The target is an aspartic peptidase DDI1-type domain-containing protein from Polyporaceae: MKTRARVGRRPLIPRIEDTGLTMFMTVNGLEAIVLFDSGSTSDSISPEFAKVAGCRTFELENPTQLQLGCSGSKSTISHGAQVPIRVGDTAVDVYLDVVNLDRYDVVFGTPFLRRLGVLLDFKNSVIIIQGQRFTALTPLEEDVGASRRKHVNRGNQTPSNQTPAIRSMRTRASE

The starting design is a helical minibinder of 65 residues: SAEEAIQRKAARFAARRALILRRRGEGSPGREAELSALPSDREIAELVRERYPAFYERLVRAYSQ

Predicted complex (target, then binder):
Amino acid sequence: MKTRARVGRRPLIPRIEDTGLTMFMTVNGLEAIVLFDSGSTSDSISPEFAKVAGCRTFELENPTQLQLGCSGSKSTISHGAQVPIRVGDTAVDVYLDVVNLDRYDVVFGTPFLRRLGVLLDFKNSVIIIQGQRFTALTPLEEDVGASRRKHVNRGNQTPSNQTPAIRSMRTRASE
Amino acid sequence: SAEEAIQRKAARFAARRALILRRRGEGSPGREAELSALPSDREIAELVRERYPAFYERLVRAYSQ
């Protein structure tokens, strides 16, 4: 039987299923939010994070075009950085392309994944690096770590079941 | 502005520190709540400046160029 081309709706994807595996690592002495991306063939750092962390960057002799895997970014690579990384008991120097990144400070692709023998356990949301287990950030933790949101715990000025409309009533103690 | 960027980065640093320490069992809910209870990036940045002065100076230096 021949049928017409099917048309359908994209299903709603729960946040936990539509996020990658991320965690914090110390990159040049500063905590970075890191994505592990097996679809990327390079390791990269955002210029903003490199600046804040005080990383030494250098201009590449041959700028090149790079497509990051699941991050979806496409950038011209004109600078690199050699930086120390610390995670658990592991300390290693790595080379990172300086690339504009939207949500992450660092993206580790196949070079880092292969060099460090990284295992990604999506079922349990765990990253294993040289035998050490790290539980990935939850979507809420990722939002806190990647964004500048002000609602991080019980102590915020807006209860979780209230909306910004309550704040707009100008009843807050400070502006 | 550079001042607003500094304040946002300091607030992000504080949030990350609180989260990391909590995951390690080294932070207390009261201390984390204190940093997170502040209503603005400016107020958090002032606390970061007091508590992590070396980091704050680096942050200011990065944004003064």

The site combines hydrophobic target residues (F24, L30, V52) with acidic ones (E31, E48, D105, E141). From the binder's first helix, F13 rests on target L30, and L19 and I20 on F24, while K9, R16, R17 and R23 form salt bridges with E48, D105, E31 and E141, respectively. The fourth helix lies against target L30 and K51 to A53. All structures and effects described here are predictions, and none rests on a measurement.

The starting design is the first reference, and any variant that improves on the reference takes its place. When R17K+R23A is modeled, the complex is greatly destabilized. In the reference, binder R17 pairs with target E31, and R23 pairs with E141 while hydrogen bonding to the backbone of T135 and A136. The variant cannot be placed reliably. Alanine can make none of these side-chain bonds, a plausible cause, although the lysine may also contribute.

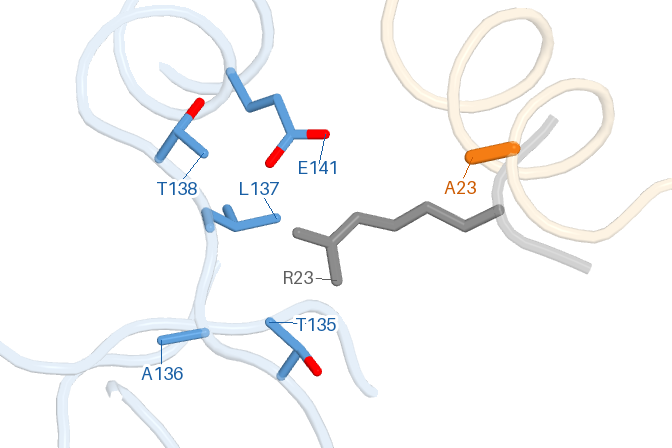
R23A on the reference pose near target T135, A136 and E141, with the old side chain gray, the new one orange and target residues blue. In every panel, a dashed line is a polar contact in that particular model; the discussion ignores those that don't recur across predictions.

Incorporating E32F+Y63F is predicted to reduce affinity. Binder position 32 has no lasting contact either way. F63 sits more closely against target E48 and V52 than the tyrosine does, and the binder shifts to bring F13 onto target F49. This added packing does not explain the decline.

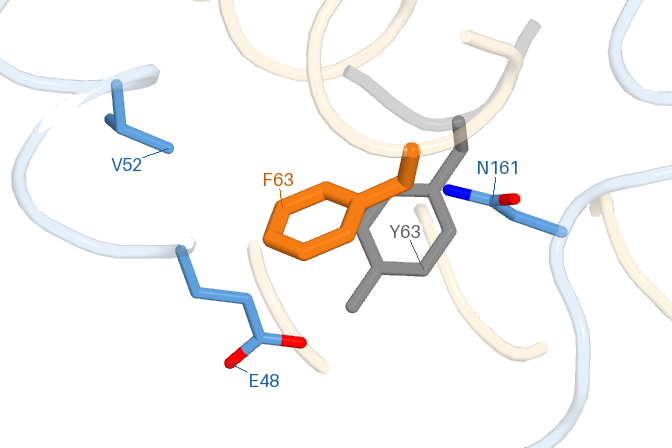
Y63F near target E48 and V52, with the old binder laid onto the new pose.

The computed affinity of the A15L variant, set against the reference, comes out behind. Alanine and leucine both merely graze target V144, so here the larger side chain shifts the binder without gaining any firm packing.

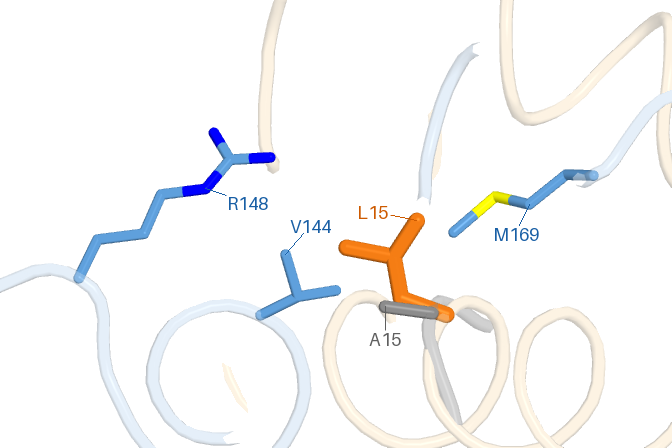
A15L near target V144, R148 and M169, with the old binder laid onto the new pose.

Once K9Q is made, the modeled interaction is strengthened. The lysine's salt bridge to target E48 gives way to a hydrogen bond, and the glutamine also lies against V52. As the pose adjusts, binder R16 meets target I33 and binder Y63 meets V52. A neutral amide may suit this border between charged and hydrophobic surface. K9Q is carried forward.

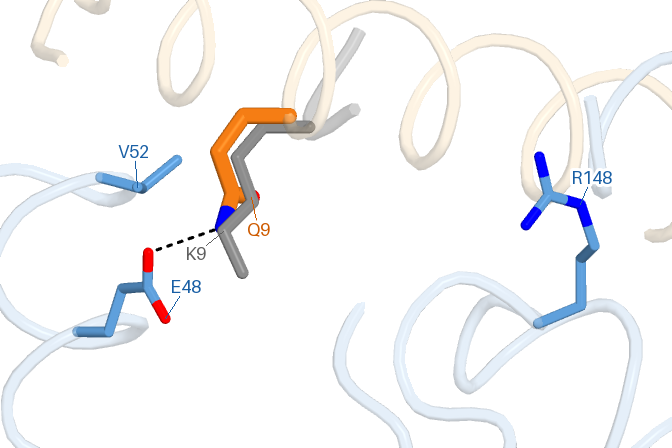
K9Q with target E48, V52 and R148.

When S36N is modeled, the complex is about as stable as before. Neither side chain holds on to the target, and a shift that takes binder R16 off target I33 has little apparent cost. The reference keeps its serine.

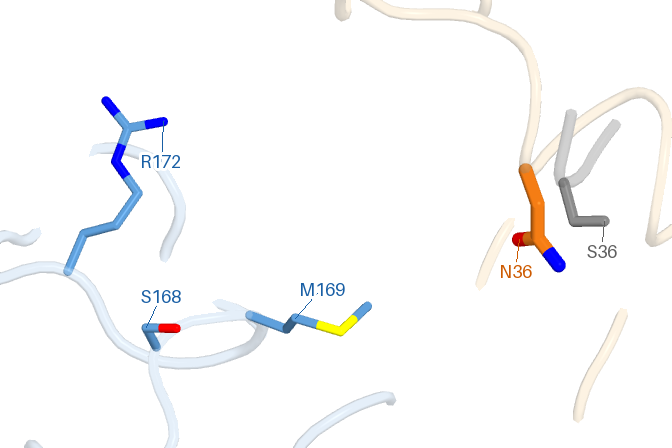
S36N with target S168, M169 and R172.

Incorporating A5R+A15L is expected to boost affinity. Binder R5 brushes target E48, where the alanine has no lasting contact, and L15 now packs against V144. The shifted binder also sets R12 against target A146 and R16 against E31, and its P39 backbone hydrogen bonds to R149. Since A15L alone is unfavorable in the starting design, any benefit from leucine seems to depend on Q9, R5 or the altered pose. Both replacements join K9Q in the reference.

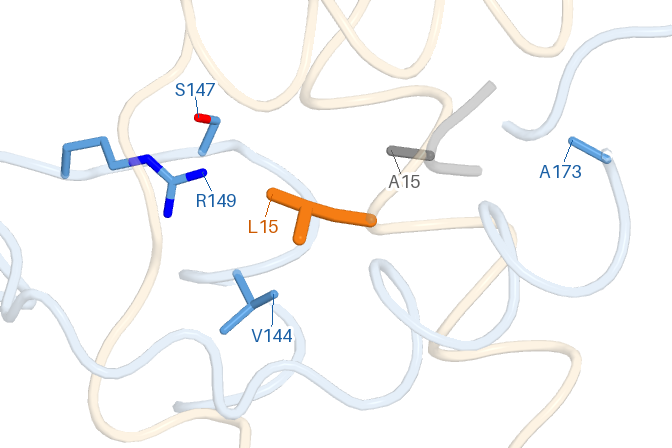
A15L with target V144, S147 and R149.

The predicted affinity of the F55L variant falls behind that of the reference. The binder's phenylalanine rests on target L30, which leucine hardly reaches, suggesting that the ring's size is useful. The binder moves, gaining some contacts but losing others, including that of L59 with target V52.

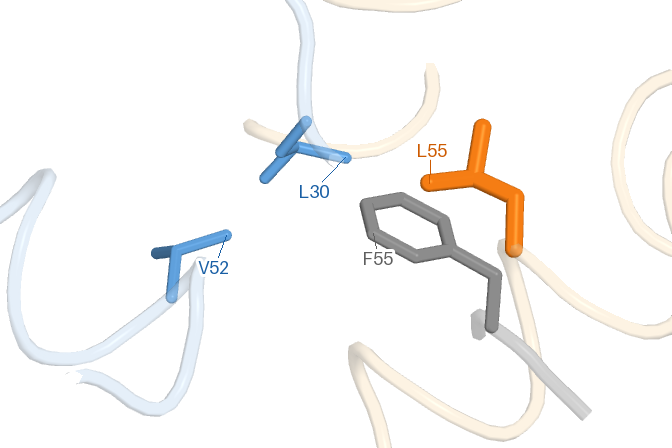
F55L with target L30 and V52.

Once P39H+R58S is made, the computed interaction stays about as strong as in the reference. Binder position 39 loses its backbone hydrogen bond to target R149, and position 58 its glancing contact with V52 to G54. New contacts may compensate, among them a salt bridge from binder R22 to target E141. Neither replacement is kept.

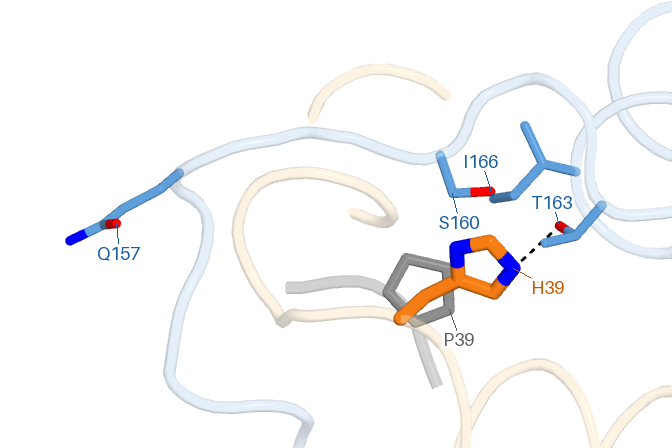
P39H with target Q157, S160, T163 and I166.

When L47M+V48Y is modeled, the complex is strongly destabilized. Binder L47 lies against target R170, whereas M47 has no stable partner, and position 48 has none before or after. Binder R12 and D41 also let go of target A146 and S147, though other contacts form. The new side chains may disturb how the third helix packs within the binder.

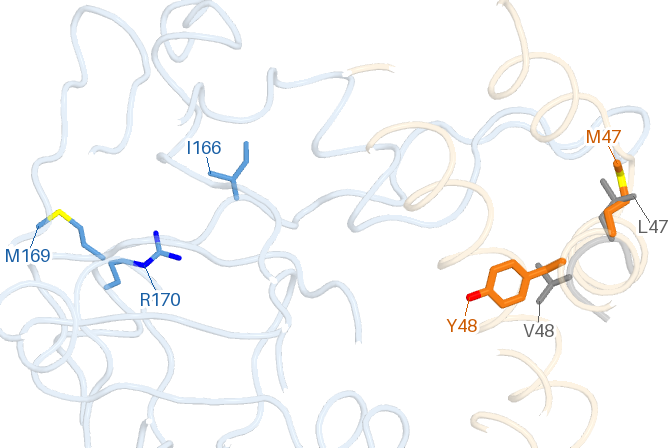
L47M+V48Y with target I166, M169 and R170.

Incorporating L19T+I44D is predicted to reduce affinity sharply. In the reference, binder L19 nestles among target F24, E141 and V144, while I44 only skims R149. No dependable binding pose emerges for the variant. Threonine probably covers the hydrophobic patch less well, and aspartate may unsettle the third helix, but the effects cannot be separated.

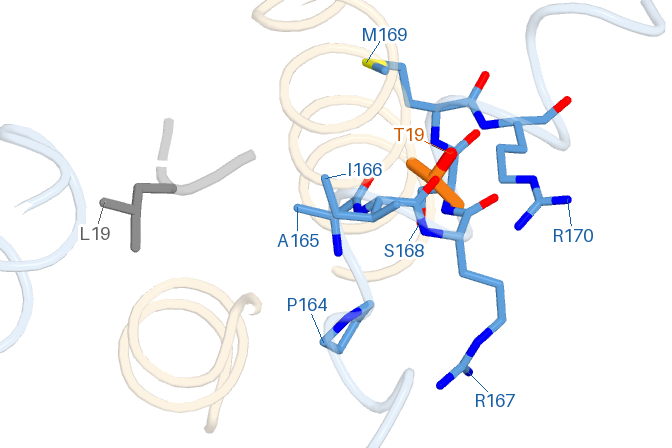
L19T on the reference pose, with target P164 to R170.

The modeled affinity of the R12N+R16G variant comes out far behind the reference. Binder R12 hydrogen bonds to the backbone of target A146. R16 lies across target F24 and I33, bonds to the backbone of E31 and G145, and pairs with D105. Arginine suits such a spot because it has both a long nonpolar stem and a charged, hydrogen-donating tip. The replacements lack that reach and charge, and glycine also tends to weaken helices, which may explain why the variant has no well-defined placement.

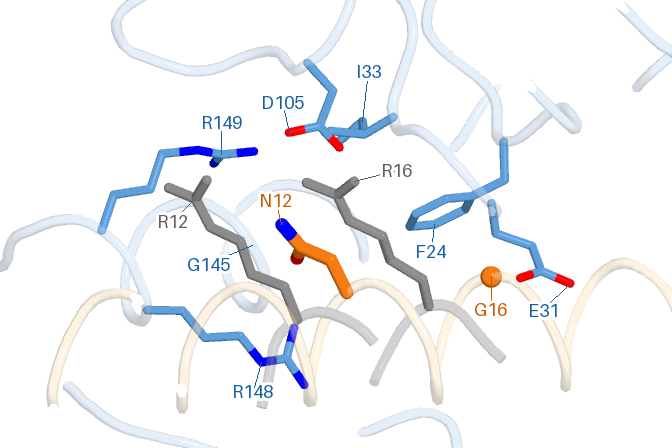
R12N+R16G with target F24, E31, I33, D105 and G145.

Once A11N is made, the predicted interaction is severely undermined. Binder A11 makes only slight contact with target S147, yet the variant cannot be positioned with confidence. The contacts do not account for so large an effect, though asparagine's low helix propensity might contribute.

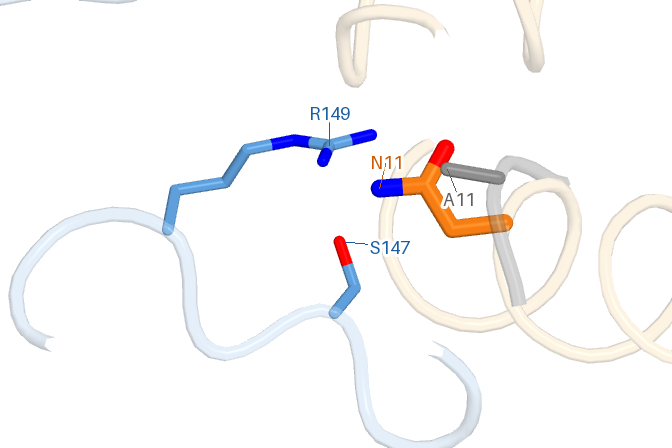
A11N on the reference pose, with target S147 and R149.

When E34S+Y52G is modeled, the complex is much less stable. In the reference, binder E34 leans on target P164, and Y52, in a loop, has no persistent target contact. The variant's pose is uncertain. Either the shorter side chain at 34 or a loop loosened by glycine could be responsible.

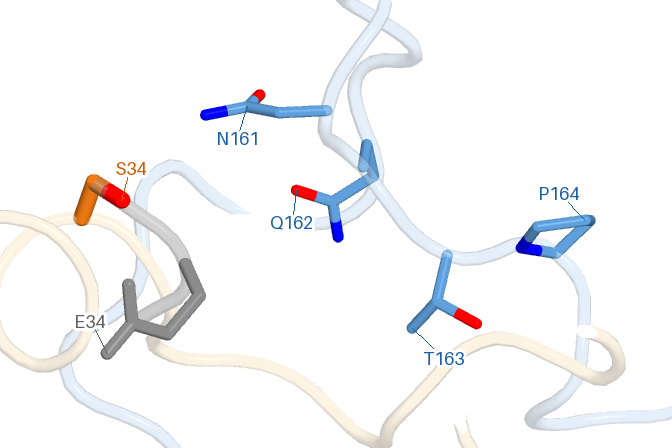
E34S with target N161 to P164.

Incorporating R16K+L19H is expected to lower affinity greatly. Both original binder residues cover target F24, and without them no reliable pose is found. Lysine retains the charge that pairs with target D105 but cannot reproduce arginine's spread of hydrogen bonds, while histidine is more polar than leucine. Either change may be costly.

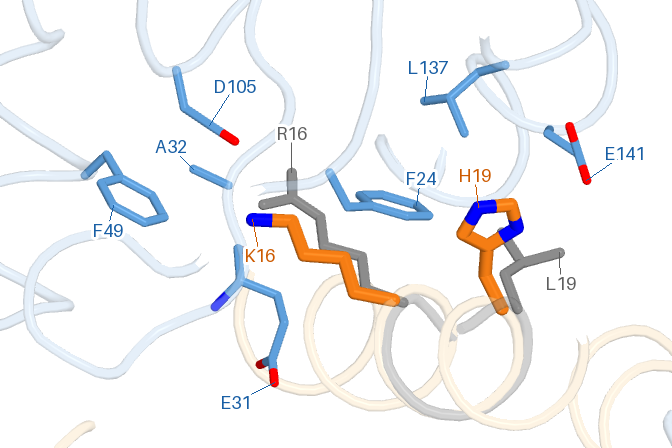
R16K+L19H on the reference pose, with target F24, E31, D105 and E141.

Set against the reference, the computed affinity of the Q9D+A11L variant comes out far behind. Binder Q9 contacts target V52 and A11 grazes S147, whereas the variant's placement is unresolved. Aspartate could be repelled by target E48, and leucine may be too bulky at position 11, a reading that would also fit A11N.

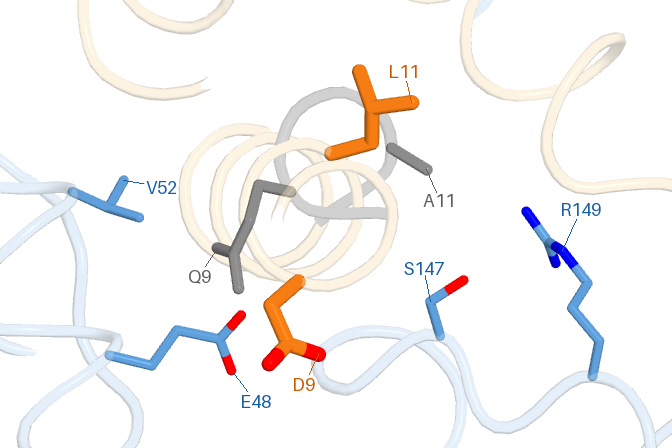
Q9D+A11L on the reference pose, with target E48, V52, S147 and R149.

Once R12T+D41L is made, the modeled interaction is weakened. Binder position 12 trades its hydrogen bond to the backbone of target A146 for one to S147. L41 gives up the aspartate's hydrogen bond to target S147 and salt bridge with R149. This target loop appears to favor polar partners, although neither replacement is tested alone.

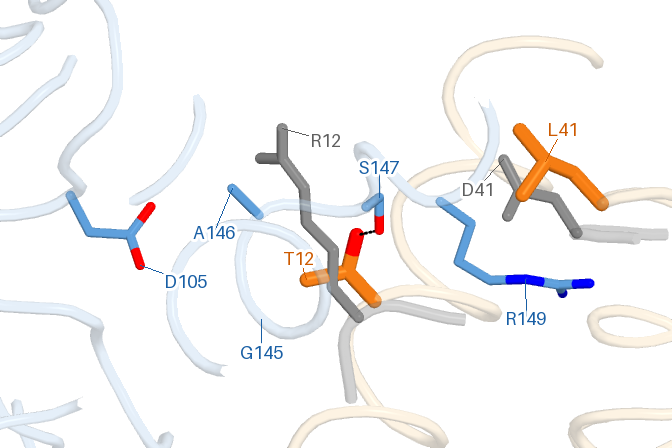
R12T+D41L with target D105, A146, S147 and R149.

When E32L+Y52H is modeled, the complex is stabilized. Binder L32 lightly touches target V144, where the glutamate has no regular contact, and position 52 has no steady partner in either form. Target R149 now hydrogen bonds to the binder's backbone at S36 instead of P39, and loses its salt bridge with D41. These changes do not clearly explain the gain. Both replacements are kept.

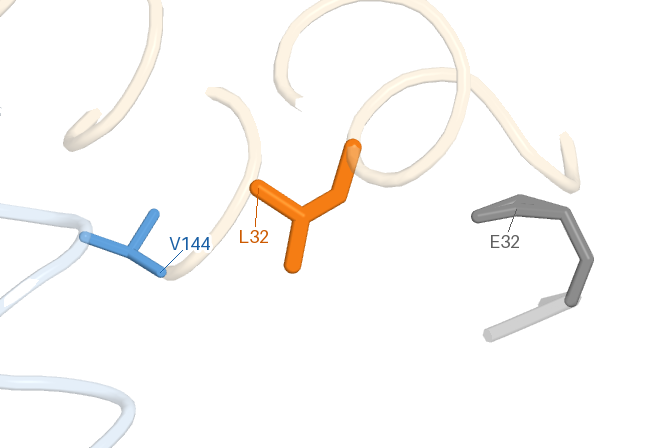
E32L near target V144, with the old binder laid onto the new pose.

The best design overall is A5R+K9Q+A15L+E32L+Y52H, which has a confidently modeled interface and is predicted to bind far better than the start: SAEERIQRQAARFALRRALILRRRGEGSPGRLAELSALPSDREIAELVRERHPAFYERLVRAYSQ

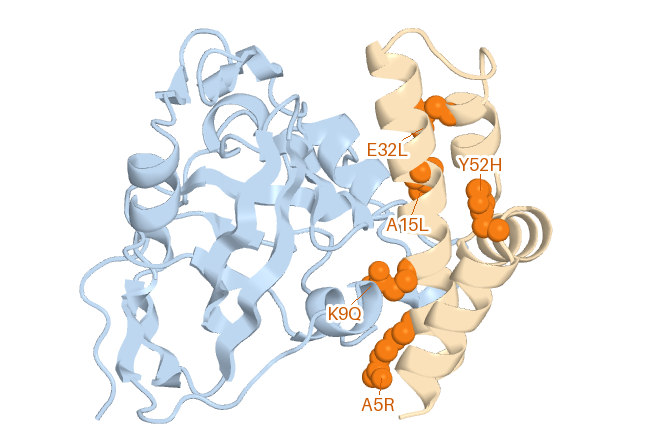
The final complex, with the target pale blue, the binder pale orange and the side chains that differ from the start as orange spheres.

For this target, the predictions favor a first helix that combines arginines with hydrophobic side chains. Binder R12, R16 and R23 hydrogen bond to the target's backbone, and R16 and R23 also pair with D105 and E141. Between them, binder F13 covers target L30, L19 and I20 cover F24, and L15 reaches V144, though only in a suitable background. Glutamine is preferred to lysine at position 9, and alanine to asparagine at 11. In the fourth helix, the favored design sets aromatic F55 against target L30, and L59 and Y63 against V52, while D41 in the third offers a polar partner to target S147.

The predictions argue against a smaller side chain at binder position 55. On the less direct evidence of paired replacements, they also argue against removing the arginines at 12, 16 and 23, making 19 polar, placing an acid at 9, introducing glycine at 52, or disturbing the hydrophobic residues of the third helix.